The binder, an antibody Fv, covers a mostly β-strand surface of an archaeal DUF371 domain-containing protein. Hydrophobic side chains lie there among acidic and basic ones, with a short loop and part of a helix alongside. The structures and binding changes described here all come from a computer model that evaluates predicted interfaces, and none is measured.

Target: MVHEVTITFHGHRNVRALHRSTIEVTRDEHLTTRGDCIVGVKADKACRDLNALIGDIIRDDGREVRFTILVRGMEWRFTAKGCRMLTLEDDRSIVIRKSRYVCPRTLAIMSNASAIDMPREMVKMLMDESTRGLMIIEC

Starting design: VH: EVQLVESGGGLVQPGGSLRLSCAASGFTFSLRLFHWVRQAPGKGLEWVASIESILGETYYADSVKGRFTISADTSKNTAYLQMNSLRAEDTAVYYCARYFPRHRSFDHLKYWGQGTLVTVSS VL: DIQMTQSPSSLSASVGDRVTITCRASQSIDDYFAWYQQKPGKAPKLLIYSFFLEVSGVPSRFSGSRSGTDFTLTISSLQPEDFATYYCQQKWGGLTTFGEGTKVEIK

Here is the predicted structure of the unmutated complex.
């Protein structure tokens, strides 16, 4: 049985999506250009919400986790892994990492993509604050 | 097995209206995108409209903007196309199609209905 | 709007021939494209998806390639069941468009 969760988020003028090792979606409304891993703001869920929904499933070493970002009909997909050490404690953000590093904001590790890998056309769409997006998580 | 079934086609006079339905069945509910694609007799495929059902975002081809409205009822797994101010050039077989890549299998890109014929003629 | 210019509009070929069909995108669409086959009276059938060059149940004689904005479908040895109309589709930028189609007819 595949468990699925959807997070909604908004674009922001300062989305750059240039970070080489992480990708992030946050409940926060503020974003400067220094936040170059953040691809979405005003998210409706953060790690703490995901803990209640998929925490027991994703705390499994080697668990395949599939991500789909959907923006204005354009899809972008990537994969990562769960980890038994995931705490999912943070109430603001969701971070997916290429590394194995775990902190309260970490949802998944060993990702095959980060913010820089997002298609530039999708990044351009997300630089418009009226644009909304979905992150779809399957595990 | 996933099925898409269109209905609501028929003969209508220019200026008239029709409402098409696309009922989806045979999958765990998670509607994201529905598409309507039409094909005039002897012609190629033309995308008409799309809906992303979670955010409710809609998209239209220039040829139908202002006349057609796409909607979805996620509780019924059904998408609709309300067609108003119909013209002769709207005569076509209307297909609904769903694109949803759930896993590595490429099965997810082959969900098309059988089509429903709309004829706009006096 | 992204235009998909498909060529040729039609071709005649014999069983066993190598057939090549081309689509050109009006701008970069990366690998966000697909190829479809359609027989008269039937809905289109997916042949090639952008992240996989093959779809389950599609014969190995069908192959796709990309060079920049040019996308090519090749049928290495045409069979009787391959006489159909072929369409390309772009899926970039949230909107989709189809090429005009290529009708492959028996010679």
């Amino acid at each position: 049985m595949v468990h699925e969760v959807t997070i909604t988020f908004h674009g922001h003028r300062n989305v750059r999506a240039l970070h080489r090792s992480t990708i992030e979606v946050t409940r926060d409304e503020h974003l400067t250009t220094r936040g170059d891993c953040i691809v979405g703001v005003k998210a409706d869920k953060a790690c703490r919400d995901l803990n209640a929904l998929i925490g027991d499933i994703i705390r499994d070493d080697g668990r395949e986790v599939r991500f789909t970002i959907l923006v204005r009909g354009m899809e972008w997909r990537f994969t990562a892994k769960g980890c038994r050490m995931l705490t999912l404690e943070d109430d603001r953000s969701i971070v997916i990492r290429k590394s194995r590093y775990v902190c309260p904001r970490t949802l998944a590790i060993m990702s095959n993509a980060s913010a820089i890998d997002m298609p530039r056309e999708m990044v351009k769409m997300l630089m418009d604050e009226s644009t909304r997006g979905l992150m779809i998580i399957e595990c | 097995e996933v099925q898409l079934v269109e209905s609501g086609g028929g003969l209508v006079q220019p200026g008239g209206s029709l409402r098409l339905s696309c009922a989806a069945s045979g999958f765990t509910f998670s509607l994201r995108l529905f598409h309507w694609v039409r094909q005039a007799p002897g012609k190629g495929l033309e995308w008409v409209a799309s809906i992303e059902s979670i955010l409710g975002e809609t998209y239209y081809a220039d040829s139908v903007k202002g006349r057609f409205t796409i909607s979805a009822d996620t509780s019924k797994n059904t998408a609709y196309l309300q067609m108003n101010s119909l013209r002769a050039e709207d005569t076509a077989v209307y297909y609904c199609a769903r694109y949803f890549p759930r896993h590595r299998s490429f099965d997810h890109l082959k969900y098309w209905g059988q089509g429903t014929l709309v004829t706009v003629s006096s | 709007d992204i235009q998909m210019t498909q060529s040729p509009s039609s071709l005649s070929a014999s069983v066993g021939d190598r057939v090549t069909i081309t689509c050109r995108a009006s701008q970069s669409i990366d690998d966000y494209f697909a190829w479809y086959q359609q027989k008269p009276g039937k809905a289109p059938k997916l042949l090639i998806y952008s992240f996989f060059l093959e779809v389950s149940g599609v014969p190995s004689r069908f192959s796709g390639s990309r060079s920049g904005t040019d996308f090519t479908l090749t049928i290495s040895s045409l069979q009787p069941e391959d006489f159909a109309t072929y369409y390309c589709q772009q899926k970039w930028g949230g909107l989709t468009t189809f090429g005009e189609g290529t009708k492959v007819e028996i010679k």

Numbering runs sequentially along each chain rather than following an antibody scheme. Binder residues are marked heavy or light, and unmarked residues belong to the target.

At the outset, heavy CDR-H2 rests against T8, L70, R72 and the stretch from R132 to L134. Heavy R32 pairs with E4, while the light chain meets M74, E75, P119 and E121. Each step mutates the incumbent, the best design so far, and is compared with it.

## Step 1: Light 93

Would you expect light G93R to destabilise the binder–target complex?

Prediction: Yes, the complex is likely destabilised.

Light G93, in CDR-L3, only grazes R72, M74, E121 and M125. An arginine could reach the acidic E121, but it also adds bulk and removes glycine's backbone freedom. The model cannot place this variant reliably, so the cause stays open. The starting design remains the incumbent.

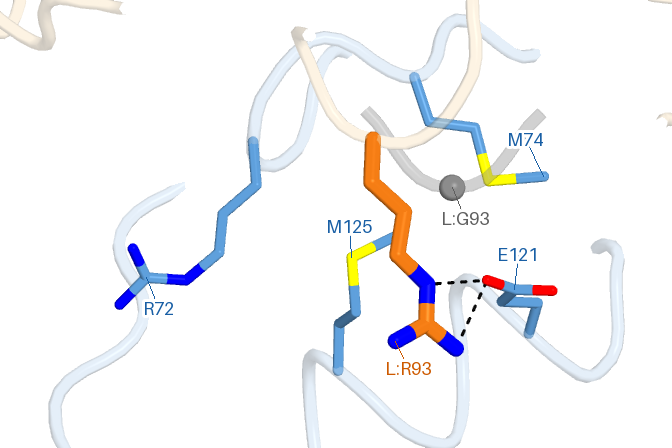
Light G93R near target R72, M74, E121 and M125, with the old side chain gray, the new one orange and target residues blue. In every panel, a dashed line is a polar contact in that particular model; the discussion ignores those that don't recur across predictions.

## Step 2: Both CDR3 loops

How would you describe the impact of heavy F100Q + heavy H103Q + heavy R104Q + light W92V on binding?

Prediction: Negative, most likely.

In CDR-H3, heavy F100 has no lasting contact, heavy H103 brushes R66, and heavy R104 sits near that same positive residue. Glutamine should ease the repulsion, but valine cannot cover M74, P119 and E121 as broadly as light W92 does. That loss may matter, although four mutations and an uncertain pose leave the blame unassigned. None is kept.

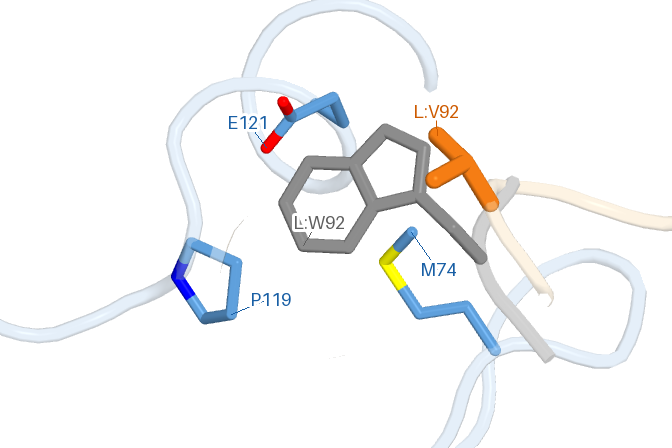
Light W92V with target M74, P119 and E121.

## Step 3: Heavy 33

I'm tempted to drop heavy L33Y from the panel. Would that mean missing a better binder?

Prediction: No, drop it; binding is expected to decline.

Heavy L33, in CDR-H1, lies just within reach of L70, G73 and E75. Tyrosine offers a larger ring and a hydroxyl, but no dependable pose emerges to show how they sit in this background. The incumbent stands.

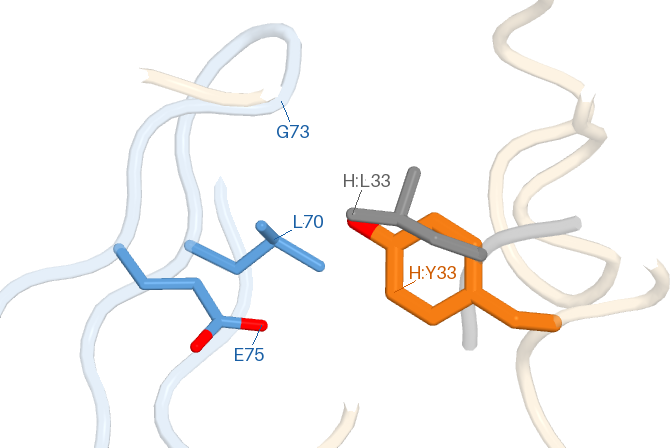
Heavy L33Y beside target L70, G73 and E75.

## Step 4: Heavy 33 and 103, light 93

With heavy L33Y + heavy H103F + light G93R, does the binder become less sticky toward the target?

Prediction: No, it likely becomes stickier.

The pose shifts. Light R93 now lies against M74 and forms a salt bridge with E121, using both its greasy stem and its charged tip. Heavy Y33 only skims L70 and E75, and heavy F103 has no stable contact where histidine brushed R66.

Elsewhere, heavy F106 meets I136, light D31 pairs with R77, and light Y32 leans on R77. The heavy E57 salt bridge to R132 goes, as does the packing of heavy Y99 against E75 and light W92 against M74.

Two of these mutations lose on their own, so their value evidently depends on context, perhaps on the shifted pose. Heavy H103F is not tested alone. All three enter the new incumbent.

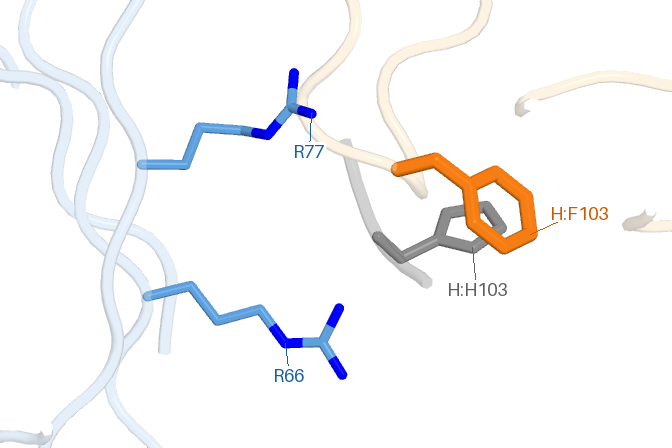
Heavy H103F with target R66 and R77.

## Step 5: Heavy 107

Would you expect heavy D107R to destabilise the complex?

Prediction: No, complex stability likely stays about the same.

Heavy D107, in CDR-H3, makes no persistent contact, whereas arginine forms a salt bridge with E75. The price of stripping water from the charges and ordering a long side chain may cancel the attraction. The aspartate stays.

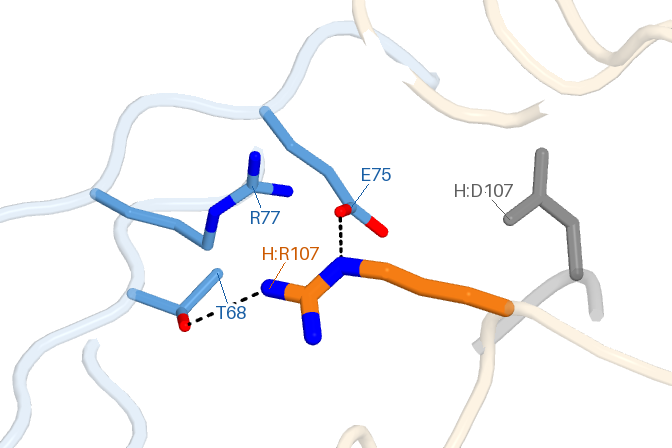
Heavy D107R near target T68, E75 and R77.

## Step 6: Heavy 55

What impact would you expect heavy L55F to have on binding?

Prediction: Strongly negative, most likely.

Heavy L55, in CDR-H2, nestles against T8, R132, G133 and L134 and makes a backbone hydrogen bond to R132. Phenylalanine is hydrophobic too, yet the model finds no convincing pose for it. The site probably fits a branched leucine better than a broad, rigid ring. Leucine is retained.

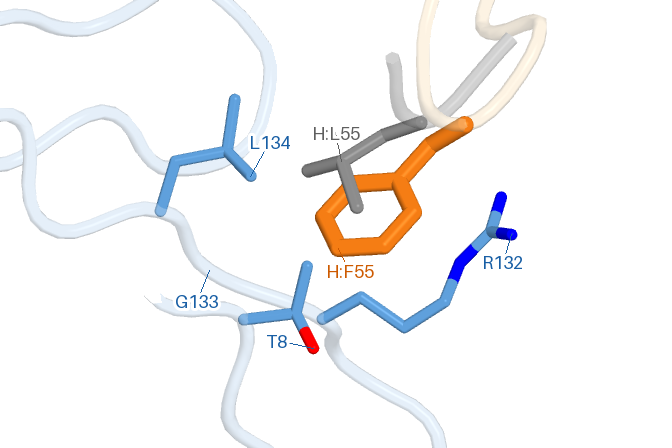
Heavy L55F among target T8, R132, G133 and L134.

## Step 7: Heavy 52, light 32 and 93

Suppose I leave out heavy E52K + light Y32H + light R93L. Would I miss a better binder?

Prediction: No, leave it out; modelled binding falls sharply.

In the incumbent, heavy E52 rests on L70 and L134, while light Y32, in CDR-L1, hydrogen-bonds to the E75 backbone and touches R77. Light R93 contacts M74 and E121. The mutations reverse one charge, shorten an aromatic side chain and remove the partner for E121's charge. Any could contribute, and the variant's placement is too uncertain to tell. All are discarded.

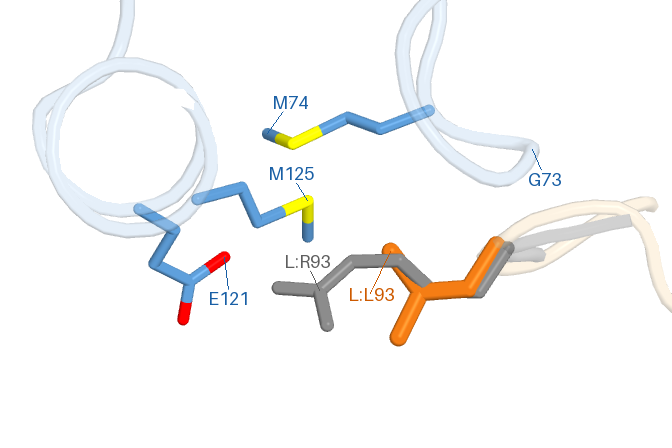
Light R93L, overlaid on the incumbent's pose, with target G73, M74, E121 and M125.

## Step 8: Heavy 30

Does heavy S30G make the binder less sticky toward the target?

Prediction: No, it is expected to be stickier.

Heavy S30 hydrogen-bonds to E4, and glycine gives up that bond without gaining a steady contact. The contacts therefore do not explain the gain, though glycine may let CDR-H1 adopt a more comfortable shape. The mutation joins the incumbent.

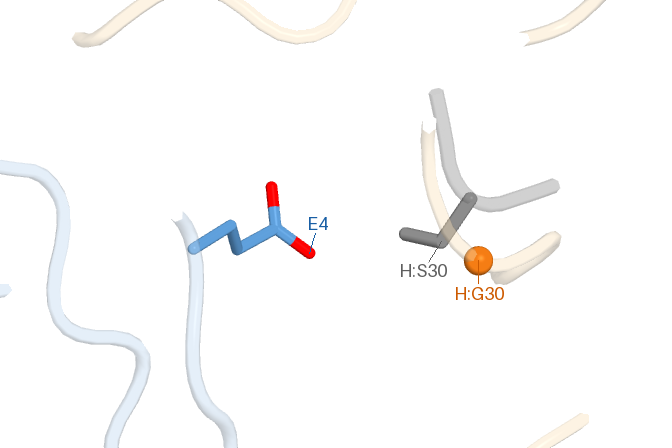
Heavy S30G next to target E4.

## Step 9: Light 32, 91 and 93

Would you expect light Y32K + light K91H + light R93G to destabilise the complex?

Prediction: Yes, the complex is likely much less stable.

Light Y32 lies against E75 and hydrogen-bonds to it, light K91 just reaches E75, and light R93 holds M74 and E121. The variant has no trustworthy pose. Stripping positive charge from CDR-L3 beside two target glutamates is a plausible cause, but the lost tyrosine may also count. The incumbent is unchanged.

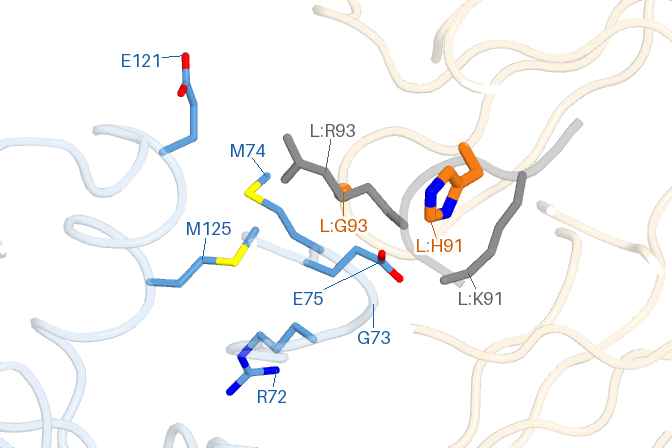
Light R93G and light K91H with target R72, G73, M74, E75, E121 and M125.

## Step 10: Heavy 32 and 101, light 32 and 54

How would you describe the effect of heavy R32H + heavy P101L + light Y32M + light E54L on binding?

Prediction: Positive, most likely.

Heavy P101 only skirts E4 and E138, whereas leucine settles against E75. Heavy H32 gives up arginine's salt bridge to E4 and its contact with I136. Light M32 keeps only a faint touch on E75, without tyrosine's hydrogen bond. Light 54, in CDR-L2, has no regular contact before or after.

Around them, heavy L31 gains I136 and a backbone hydrogen bond to E4, and heavy R102 gains a backbone hydrogen bond to R77. The light D31 salt bridge to R77 disappears. A closer fit of the heavy loops may outweigh the lost charge pairs, but no single mutation can take the credit. All four are carried forward.

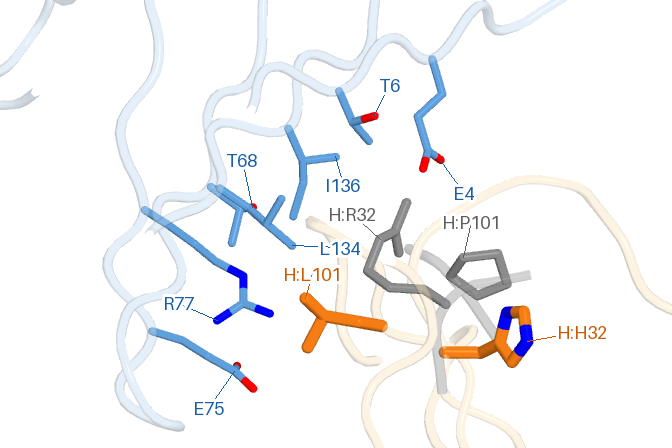
Heavy P101L and heavy R32H with target E4, T6, T68, E75, R77, L134 and I136.

## Step 11: Heavy 33 and 103, light 91 and 93

I'm tempted to drop heavy Y33W + heavy F103R + light K91H + light R93M. Would that cost me a better binder?

Prediction: No, drop it; binding is expected to be far weaker.

By now heavy F103 sits among R66, F67, R77, F78 and T79, with backbone hydrogen bonds to R77 and E138. Arginine there would bring positive charge between two target arginines. Light M93 cannot keep the E121 salt bridge, while heavy Y33 and light K91 have only marginal contacts to lose, with L70 and E75 respectively. These charge changes are plausible culprits, but the model settles on no clear pose. Nothing is adopted.

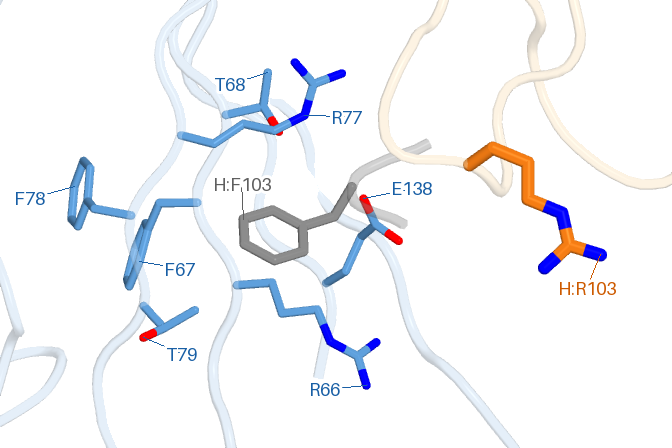
Heavy F103R, overlaid on the incumbent's pose, with target R66, F67, T68, R77, F78, T79 and E138.

## Step 12: Heavy 31

With heavy L31P, does the binder lose some of its grip on the target?

Prediction: No, it likely holds more tightly.

Heavy L31 touches L70, L134 and I136 and makes a backbone hydrogen bond to E4. Proline loses that bond and lies against E4, T6 and I136 instead. Heavy E52 gains contact with L70, and light R93 closes up against E121. The compact ring may suit this strand surface while stiffening CDR-H1. This variant becomes the incumbent.

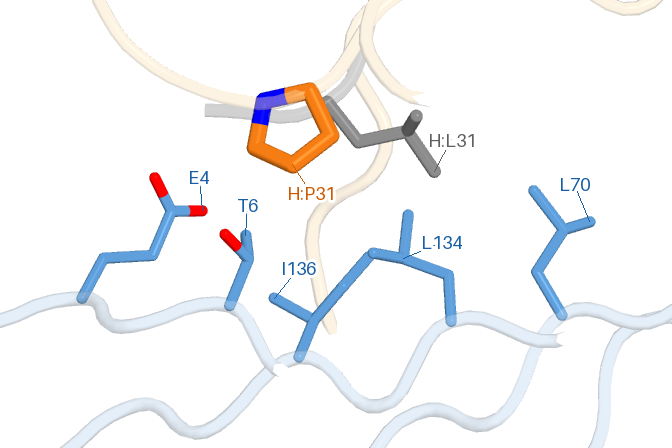
Heavy L31P with target E4, T6, L70, L134 and I136.

## Step 13: Heavy 30 and 102, light 30

Would you expect heavy G30L + heavy R102T + light D30I to destabilise the complex?

Prediction: No, its stability is likely much the same.

Heavy L30 rests on E4, which glycine only approaches. Heavy T102 preserves the backbone hydrogen bond to R77, suggesting that this bond does not need arginine. Light 30 still lacks a consistent contact. Heavy S105 adds a backbone bond to R77 and light K91 bonds to the G73 backbone, but heavy D107 comes near the like-charged E75. Gains and costs may balance, and the incumbent stays.

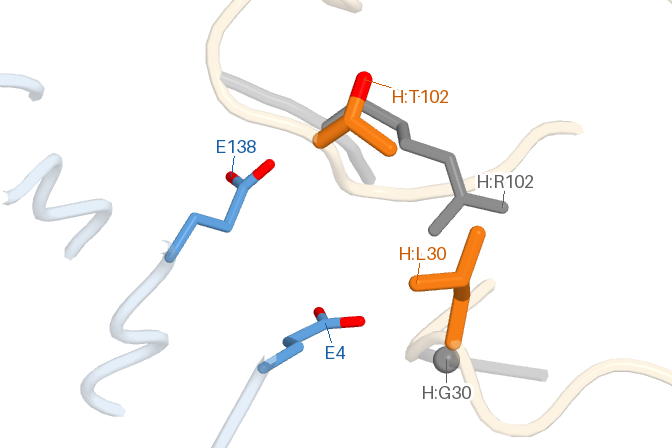
Heavy R102T and heavy G30L with target E4 and E138.

## Step 14: Heavy 107

In this newer background, how would you describe the impact of heavy D107R on binding?

Prediction: Negligible, most likely.

Where aspartate has no firm contact, arginine lies against E75 and pairs with it, but also approaches the positive R77. Heavy L101 trades E75 for I136, and heavy R102 loses its bond to R77. The salt bridge again seems to buy no net benefit, and it is not kept.

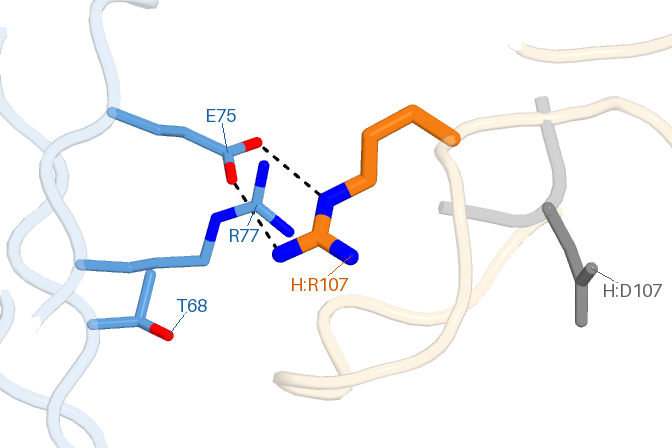
Heavy D107R with target T68, E75 and R77.

## Step 15: Heavy 102 and 103, light 30

If I drop heavy R102L + heavy F103L + light D30S from the panel, do I miss a better binder?

Prediction: No, drop it; computed binding declines.

Heavy L102 exchanges the backbone bond to R77 for contact with E4 and E138. Heavy L103 still touches R77 and bonds to E138, but loses R66, F67, F78, T79 and its own backbone bond to R77. Light 30 remains disengaged. Heavy L101 gains I136 and a backbone bond to R77, and heavy R104 gains one to E138. These apparently fail to compensate, with the missing aromatic ring the likeliest cost, though it is not isolated. The incumbent holds.

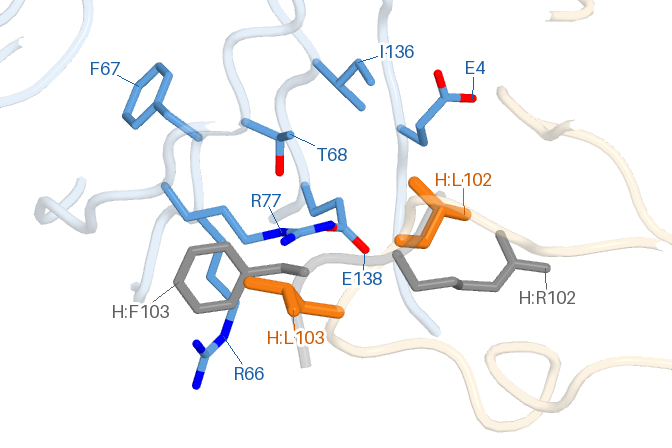
Heavy F103L and heavy R102L with target E4, R66, F67, T68, R77, I136 and E138.

## What this target asks of a binder

The best design is the one from step 12. It is predicted to bind far better than the start, with a confidently modelled interface. It carries heavy S30G + L31P + R32H + L33Y + P101L + H103F and light Y32M + E54L + G93R.

Final design: VH: EVQLVESGGGLVQPGGSLRLSCAASGFTFGPHYFHWVRQAPGKGLEWVASIESILGETYYADSVKGRFTISADTSKNTAYLQMNSLRAEDTAVYYCARYFLRFRSFDHLKYWGQGTLVTVSS VL: DIQMTQSPSSLSASVGDRVTITCRASQSIDDMFAWYQQKPGKAPKLLIYSFFLLVSGVPSRFSGSRSGTDFTLTISSLQPEDFATYYCQQKWRGLTTFGEGTKVEIK

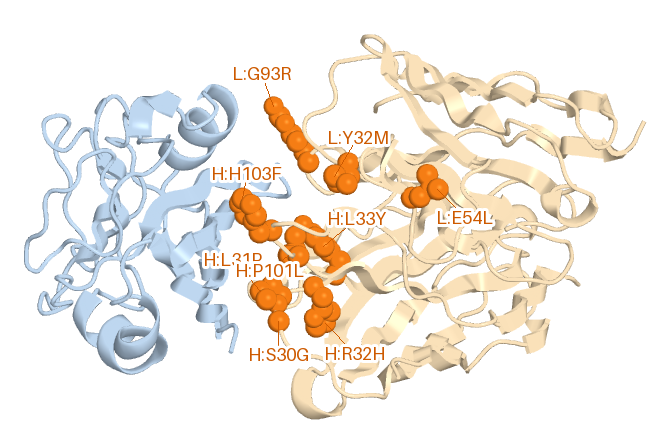
The whole final complex, with the target pale blue, the binder pale orange and side chains that differ from the start as orange spheres.

The predictions favor close-fitting hydrophobic side chains on the strands. Proline at heavy 31 covers E4, T6 and I136, with glycine preferred to serine just before it. Leucine at heavy 55 fits between T8 and R132 to L134, supported by heavy I54 on L134, heavy E52 on L70 and heavy Y59 at R72 and G73.

In CDR-H3, they favor phenylalanine at heavy 103, spread across R66, F67 and R77 to T79. Backbone hydrogen bonds to R77 and E138 accompany it, while heavy L101 meets E75, heavy F106 meets R77 and heavy R104 pairs with E64. In CDR-L3, they favor positive side chains: light K91 for E75 and, in the context of the other retained mutations, light R93 for E121.

The predictions argue against phenylalanine at heavy 55. They also disfavor replacing heavy F103, light K91 or light R93, though that evidence comes only from combined mutations. An extra salt bridge from heavy 107 brings no expected gain, so judge a new contact by how the whole interface fits around it.